Side-chain replacements in a minibinder against phosphoenolpyruvate--glycerone phosphotransferase

The target was bacterial phosphoenolpyruvate--glycerone phosphotransferase.

Target sequence: MGGFKNADGKPVLLRMVKEIQDNKAYLGEVDGLIGDGDHGMNMNKGFTVFETRFKDEDISFTDGLDELGMILLNEIGGSMGPIYGTIFMDMAEAGAELEEISLEDFGGMLTAGLDGLCGIVEAKVGDKTLVDTLSPAAKAVGDGAKAGEDFAGTLDKMKEAARAGRDSTKDMTAKYGRSSRLGERSRGVLDAGATSCCIILEAMADGIKEILNG

Starting binder sequence: SKELARAGRYANGYIVRLISKIMLLALELKSSGQPDPAIEQEIKDLLAKLKVAYAETEKVVEAFKAAGMSAGAARAEEDLADVEKLARELKASQ

Structure prediction before any mutation:
Amino acid sequence: MGGFKNADGKPVLLRMVKEIQDNKAYLGEVDGLIGDGDHGMNMNKGFTVFETRFKDEDISFTDGLDELGMILLNEIGGSMGPIYGTIFMDMAEAGAELEEISLEDFGGMLTAGLDGLCGIVEAKVGDKTLVDTLSPAAKAVGDGAKAGEDFAGTLDKMKEAARAGRDSTKDMTAKYGRSSRLGERSRGVLDAGATSCCIILEAMADGIKEILNG
Amino acid sequence: SKELARAGRYANGYIVRLISKIMLLALELKSSGQPDPAIEQEIKDLLAKLKVAYAETEKVVEAFKAAGMSAGAARAEEDLADVEKLARELKASQ
């Protein structure tokens, strides 16, 4: 399996929308334990705006990521707007010229999103943020591409890496955001951003695998 | 032509990253509830870079027009409109 056509990628984006919408309450619960509880509502709002605008329009995977990123930047409150906005728009930039997206191309897009994020935040792996999910996921795809692994199998490894990254945040002390005020009391709870990132990456993996099988 | 289209996309991405960074720093000031001269200076420096980046994007529009690349000029003008919208919303959130 070589890759998927960029022009065919809207269903991947709509799967991401569906999974965020379905997990609105869960994300609110996770965020509410050590934060404001707004994360689920904010993510649902932004992803639903994307759905409303594009469900009946033709849009490619990378153009859709660009639009989703701009919507999140404009429409949702808190830090996740600029954070996810940057990730998605930098992924879109990296893949903008591609008619077909290979495993290597997809790895490059994830790495570009991570690099863009790291250019606007100081957070590193271990700091109890979404970086703890995105970083190992991007590495898993890059490693699979370098090893010449098949796309679908590598996406399974990406999902495993994302879950491990998300789960690792449970034992971390929050260094950033509102939850950092709790210090050691933030331990024992997942980071909400790391959790939403895992949901998105799993949806992306599943949507791409569905195209690859079709 | 490809170089010019790529330059336009890079300029838009850079501007978005500047705006995103400014937004995150502004949120940090708001959540702390206290003045922080280092963060305030960083925001000021980033706003200066944003003004320069906007001016460079206008040069890209002019380059597309000079090369007869009407689609590239239209794309670059759309990017400027997006930047202007974000800048207004950032100012309004102050």

Every structure and effect reported here comes from a computer model's assessment of the interface, not from measurement.

1. With the starting binder as the template, Leu24 to Arg was predicted to bind far more weakly. In helix 1, the leucine had rested against the target's Ser79, Pro82, Ile83 and Ile120, a largely nonpolar patch. The variant could not be placed reliably on the target, probably because a charged group is costly to bury among such side chains. The template kept Leu24.

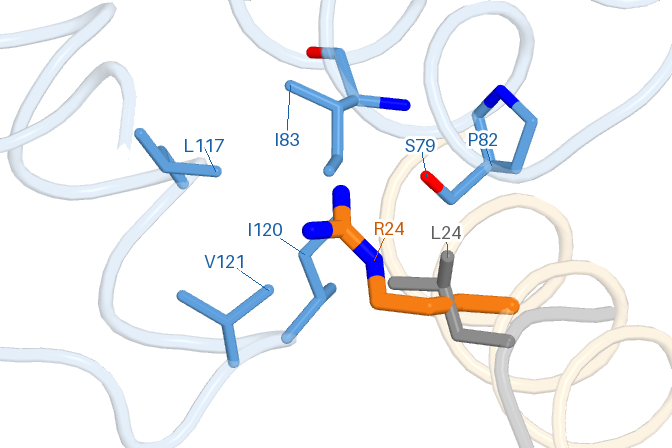
Leu24 to Arg, laid onto the template's pose, with the old side chain in gray, the new one in orange and target residues, including Pro82, Ile83 and Ile120, in blue. Throughout, dashed lines are the polar contacts of just the one model drawn; the text follows the consensus of the predictions, so the two can differ.

2. Ser20 to Ala, in helix 1, left the modelled interaction about the same. Alanine preserved the contacts with target Pro82 and Ile120 but gave up a hydrogen bond to Thr86. That bond may be worth little, since a hydroxyl must shed water to form it. The replacement was not carried forward.

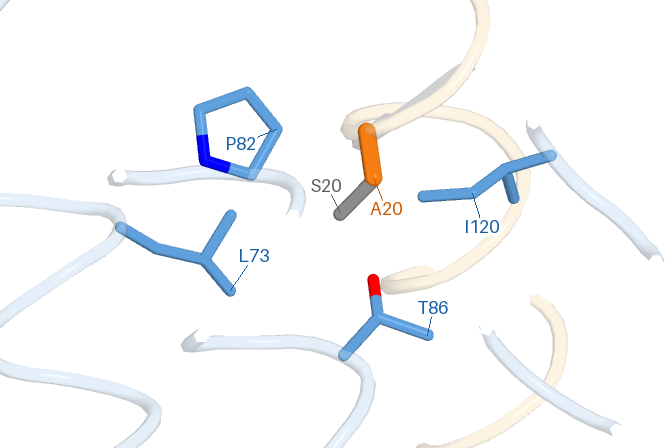
Ser20 to Ala, with target Leu73, Pro82, Thr86 and Ile120.

3. Tyr10 to His together with Ala87 to Val was computed to be favorable. In helix 1, the tyrosine had only grazed target Glu93, whereas histidine formed a hydrogen bond with it. Position 87, in helix 3, had no lasting target contact before or after. The new bond is a plausible explanation, but neither replacement was tested alone. This variant became the template.

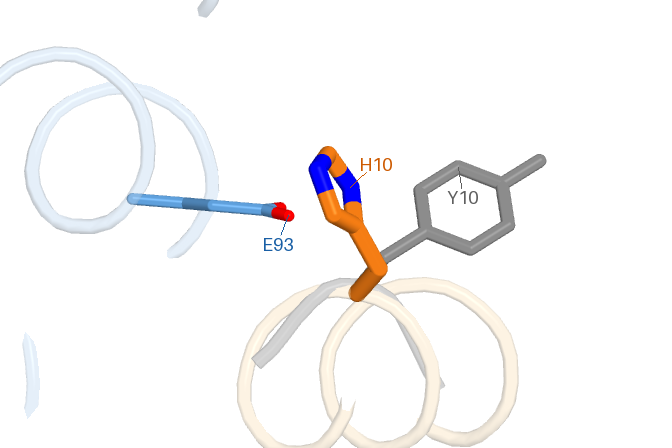
Tyr10 to His, with target Glu93.

4. With Lys85 to Arg, the modelled interaction got much stronger. The lysine, in helix 3, had made only glancing contact with target Asn74 and Glu75, while arginine hydrogen-bonded to Asn74. Binder Asp82 also gained a hydrogen bond to that asparagine, and binder Arg75 and Glu78 settled against target Met70, although binder Leu86 lost contact with target Leu73 and Asn74. Arginine's longer reach and additional hydrogen-bond donors may have helped seat the helix. The replacement joined the template.

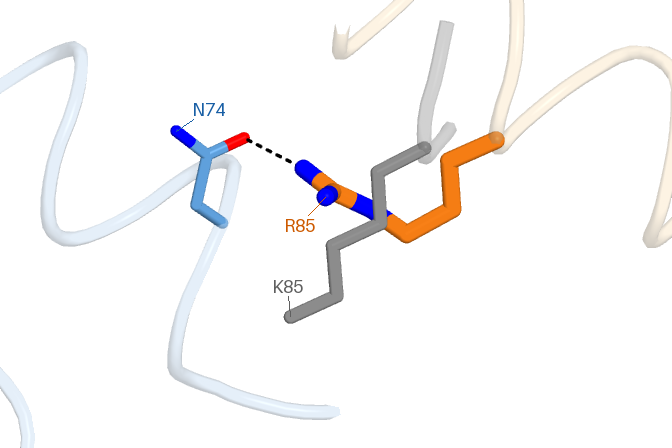
Lys85 to Arg beside target Asn74, with the old binder laid onto the new pose.

5. The variant combining Arg9 to Gln and Arg75 to Glu was predicted to bind much more weakly. In helix 1, Arg9 had touched target Ala96 and formed a salt bridge with Glu97; glutamine merely brushed target Glu93. In helix 3, Arg75 had paired with target Asp66 and leaned on Met70; glutamate held neither contact. Removing positive charge opposite two acidic sites probably explains the result, though each replacement's share is unknown. Neither was kept.

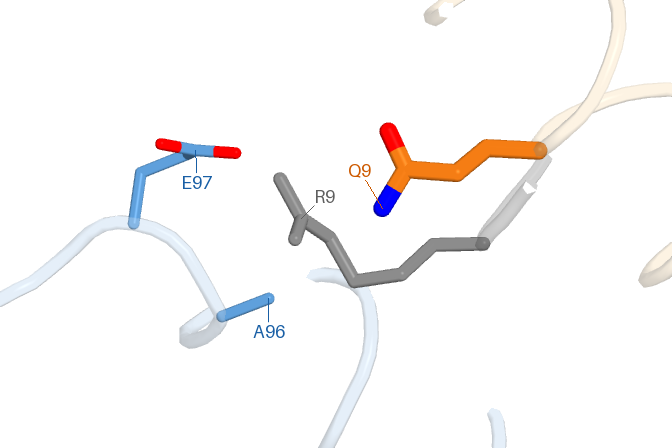
Arg9 to Gln, with target Ala96 and Glu97.

6. Leu27 to Ser with Arg85 to Asp was computed to be highly unfavorable. Leu27, in helix 1, had covered target Gly78 and Ser79, which the smaller serine scarcely reached. Asp85 lost the hydrogen bond to target Asn74, and binder Arg75 let go of target Asp66 and Met70. New contacts from binder Lys21 and Leu86 apparently did not compensate. Both new side chains may simply have been too short, and the template stayed as it was.

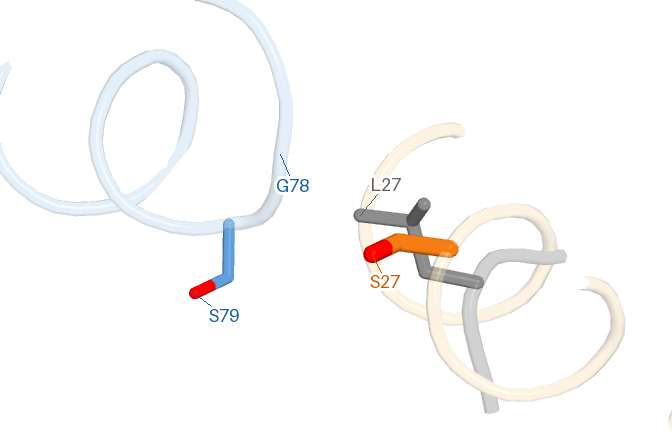
Leu27 to Ser, with target Gly78 and Ser79.

7. Lys21 to Ile and Glu78 to His together made the modelled interaction far weaker. Lys21, in helix 1, had lain against target Ile120, and Glu78, in helix 3, against target Met70. The variant had no dependable binding arrangement, so contacts cannot show which replacement mattered or why. It was set aside.

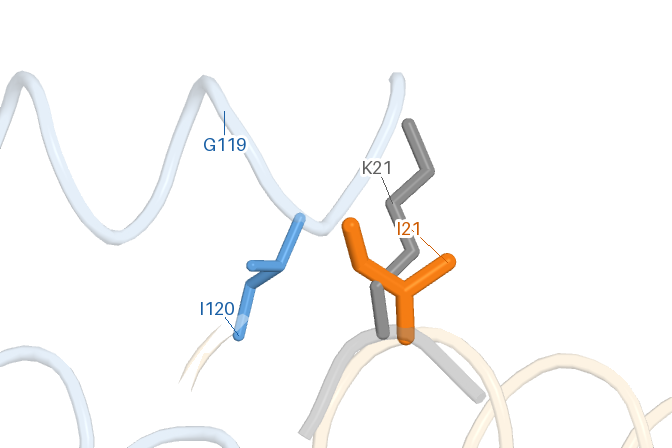
Lys21 to Ile, with target Gly119 and Ile120.

8. With Arg6 to Gln and Arg17 to Glu, both in helix 1, the binder was predicted to bind far more weakly. Arg6 had formed a salt bridge with target Glu97, and Arg17 had done so with target Asp90 and Glu93. These all disappeared, leaving Gln6 without a steady partner and Glu17 just skimming target Ile120. This acidic stretch of the target probably favors positive partners and may repel a glutamate. The template retained both arginines.

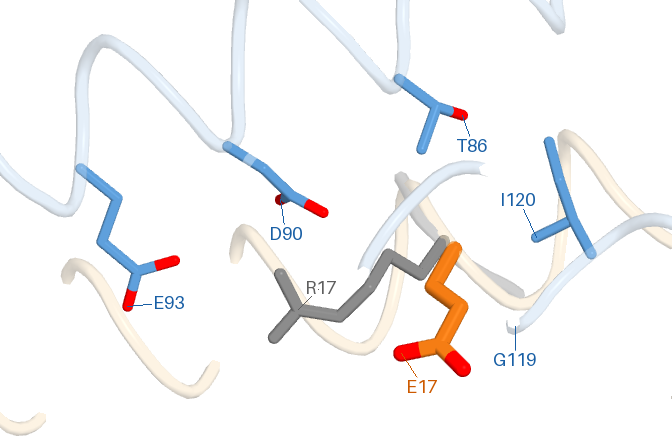
Arg17 to Glu, with target residues including Asp90, Glu93 and Ile120.

9. The variant combining Ser31 to Glu and Asp79 to Val was predicted to bind more tightly. Ser31, in helix 1, had no persistent contact in the template, whereas glutamate reached target Arg178 and formed a salt bridge. Position 79, in helix 3, only grazed target Met70 with either side chain. Nearby, binder Arg75 gained a salt bridge with target Glu67 and a hydrogen bond to the backbone of target Asp66, while target Met70 exchanged binder Arg75 and Glu78 for Val16. Longer reach at position 31 or one less negative charge near the target's acidic residues could have helped. Both replacements entered the template.

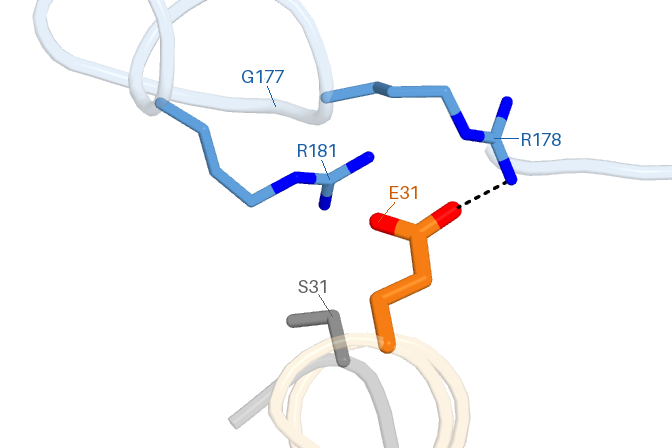
Ser31 to Glu, with target Gly177, Arg178 and Arg181.

10. Lys21 to Phe was computed to be strongly unfavorable. Lysine had rested on target Ile120, while phenylalanine also touched Pro82, Ile83 and Val121, with the binder sitting differently on the target. The ring may have competed for the patch used by binder Leu24, gaining local contacts at the expense of the overall fit. Lys21 stayed.

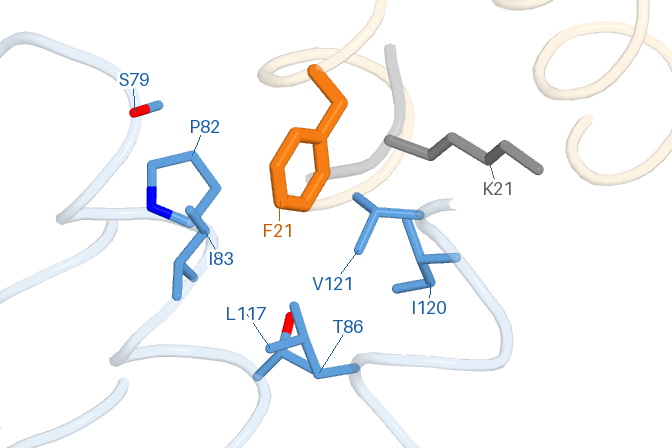
Lys21 to Phe, with target residues including Pro82, Ile83, Ile120 and Val121.

11. Glu31 to Arg left predicted binding essentially unchanged. The salt bridge with target Arg178 vanished, but the new arginine lay against that residue despite their like charges. The salt bridge itself therefore seems dispensable, and the gain in variant 9 may have come from simple contact here or from Asp79 to Val. The template kept Glu31.

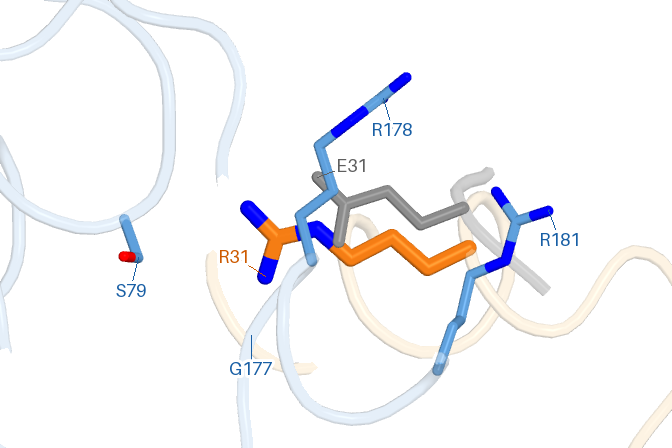
Glu31 to Arg, with target Ser79, Gly177, Arg178 and Arg181.

12. Ser20 to Ala, repeated on the current template, was computed to be about neutral. Contact with target Pro82 survived and the hydrogen bond to Thr86 was lost. As in variant 2, a small side chain appeared to suffice, with or without a hydroxyl. Ser20 remained.

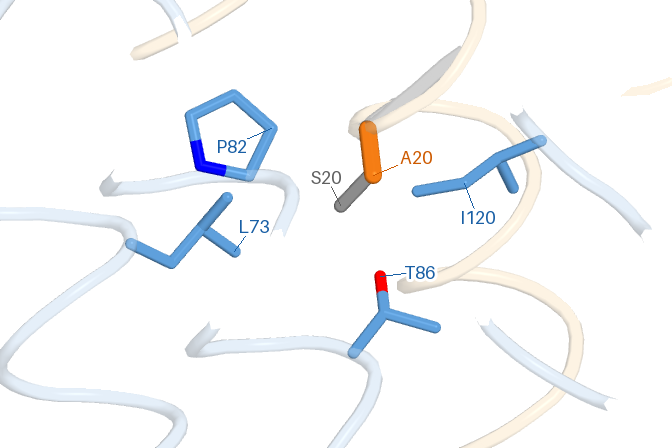
Ser20 to Ala, shown among target Leu73, Pro82, Thr86 and Ile120.

13. When Ser20 to Asn was paired with Arg75 to Tyr, the modelled interaction got much weaker. Asparagine kept serine's contacts with target Pro82 and Thr86. Tyrosine hydrogen-bonded to target Asp66 and touched Met70, but could not reproduce the salt bridges with Asp66 and Glu67. Binder Val16 also lost contact with target Met70 and Leu73. Lost charge at position 75, extra bulk at position 20 or both could be responsible, and neither replacement was adopted.

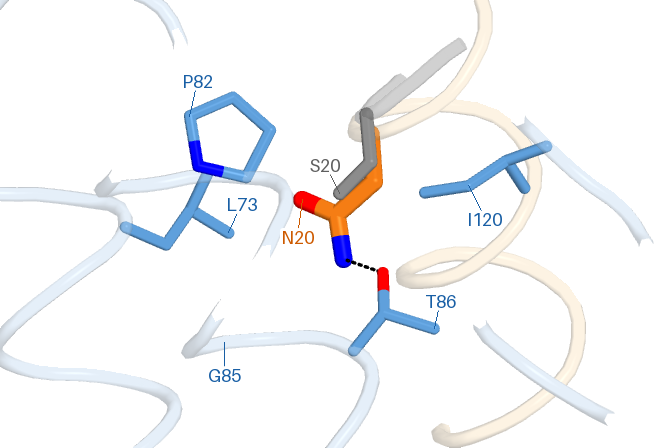
Ser20 to Asn, with target residues including Pro82, Gly85 and Thr86.

14. Ser20 to Tyr with Lys21 to Phe was predicted to bind far more weakly. The original residues had contacted target Pro82, Thr86 and Ile120, but the variant could not be positioned with confidence. Adjacent aromatic rings may have crowded the interface. Because Lys21 to Phe was already very unfavorable in the predictions, this says little about tyrosine alone. The template was unchanged.

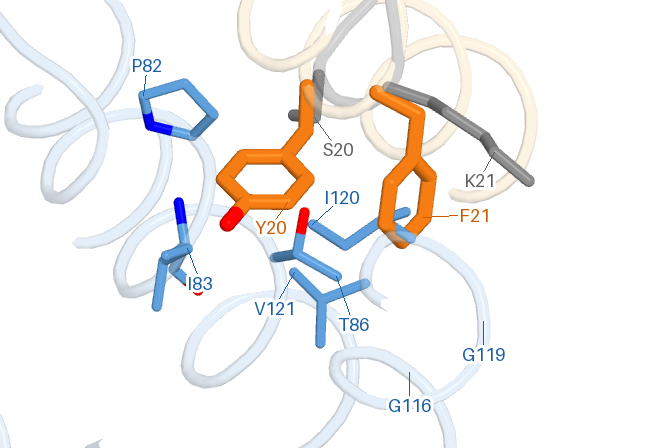
Ser20 to Tyr and Lys21 to Phe, laid onto the template's pose, with target residues including Pro82, Thr86 and Ile120.

15. Ser20 to Arg and Met23 to Gln, both in helix 1, were together computed to be very unfavorable. Arginine touched target Leu73, Pro82 and Thr86, kept the hydrogen bond to Thr86 and added a salt bridge with Asp90. Glutamine retained methionine's contact with target Pro82 but not Leu73. Binder Val16 also lost target Leu73, and binder Leu24 lost target Ile83. Disturbed nonpolar packing probably outweighed the new charge pair, and the variant was dropped.

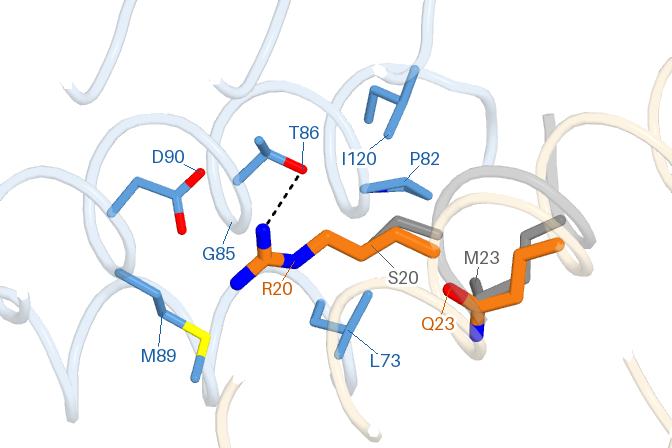
Ser20 to Arg and Met23 to Gln, with target residues including Leu73, Pro82, Thr86 and Asp90.

The best design overall was variant 9, carrying Tyr10 to His, Ser31 to Glu, Asp79 to Val, Lys85 to Arg and Ala87 to Val. It was predicted to bind far more tightly than the start, with a confidently modelled interface.

Final binder sequence: SKELARAGRHANGYIVRLISKIMLLALELKESGQPDPAIEQEIKDLLAKLKVAYAETEKVVEAFKAAGMSAGAARAEEVLADVERLVRELKASQ

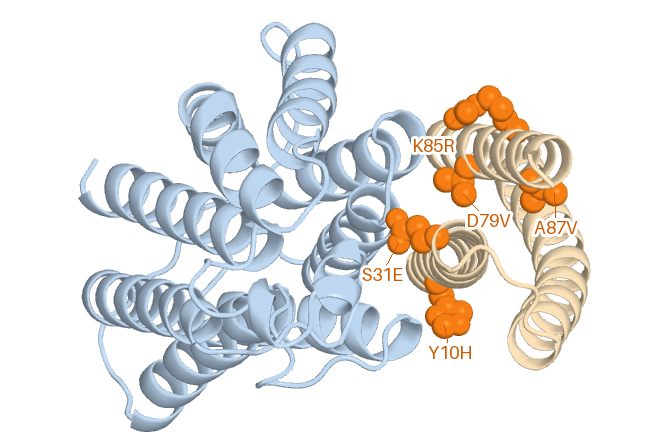
The whole final complex, with the target in pale blue, the binder in pale orange and side chains that differ from the start as orange spheres.

Against this target, the predictions favor a nonpolar face on helix 1, where binder Val16, Met23, Leu24 and Leu27 cover the target surface around Leu73, Gly78, Pro82, Ile83 and Ile120. Beside them, position 20 suits a small serine or alanine, and position 21 fared best as lysine. They also favor arginines at binder positions 6, 9, 17 and 75, facing target Glu97, Asp90, Asp66 and Glu67, although that evidence comes from paired replacements. The clearest single gain was arginine at binder position 85, hydrogen-bonded to target Asn74, while position 31 accepted a long side chain of either charge.

The predictions argue against arginine at binder position 24 and phenylalanine at 21. Less directly, they disfavor bulk at 20, polar side chains at 23 and 27, and acidic residues in place of the interface arginines.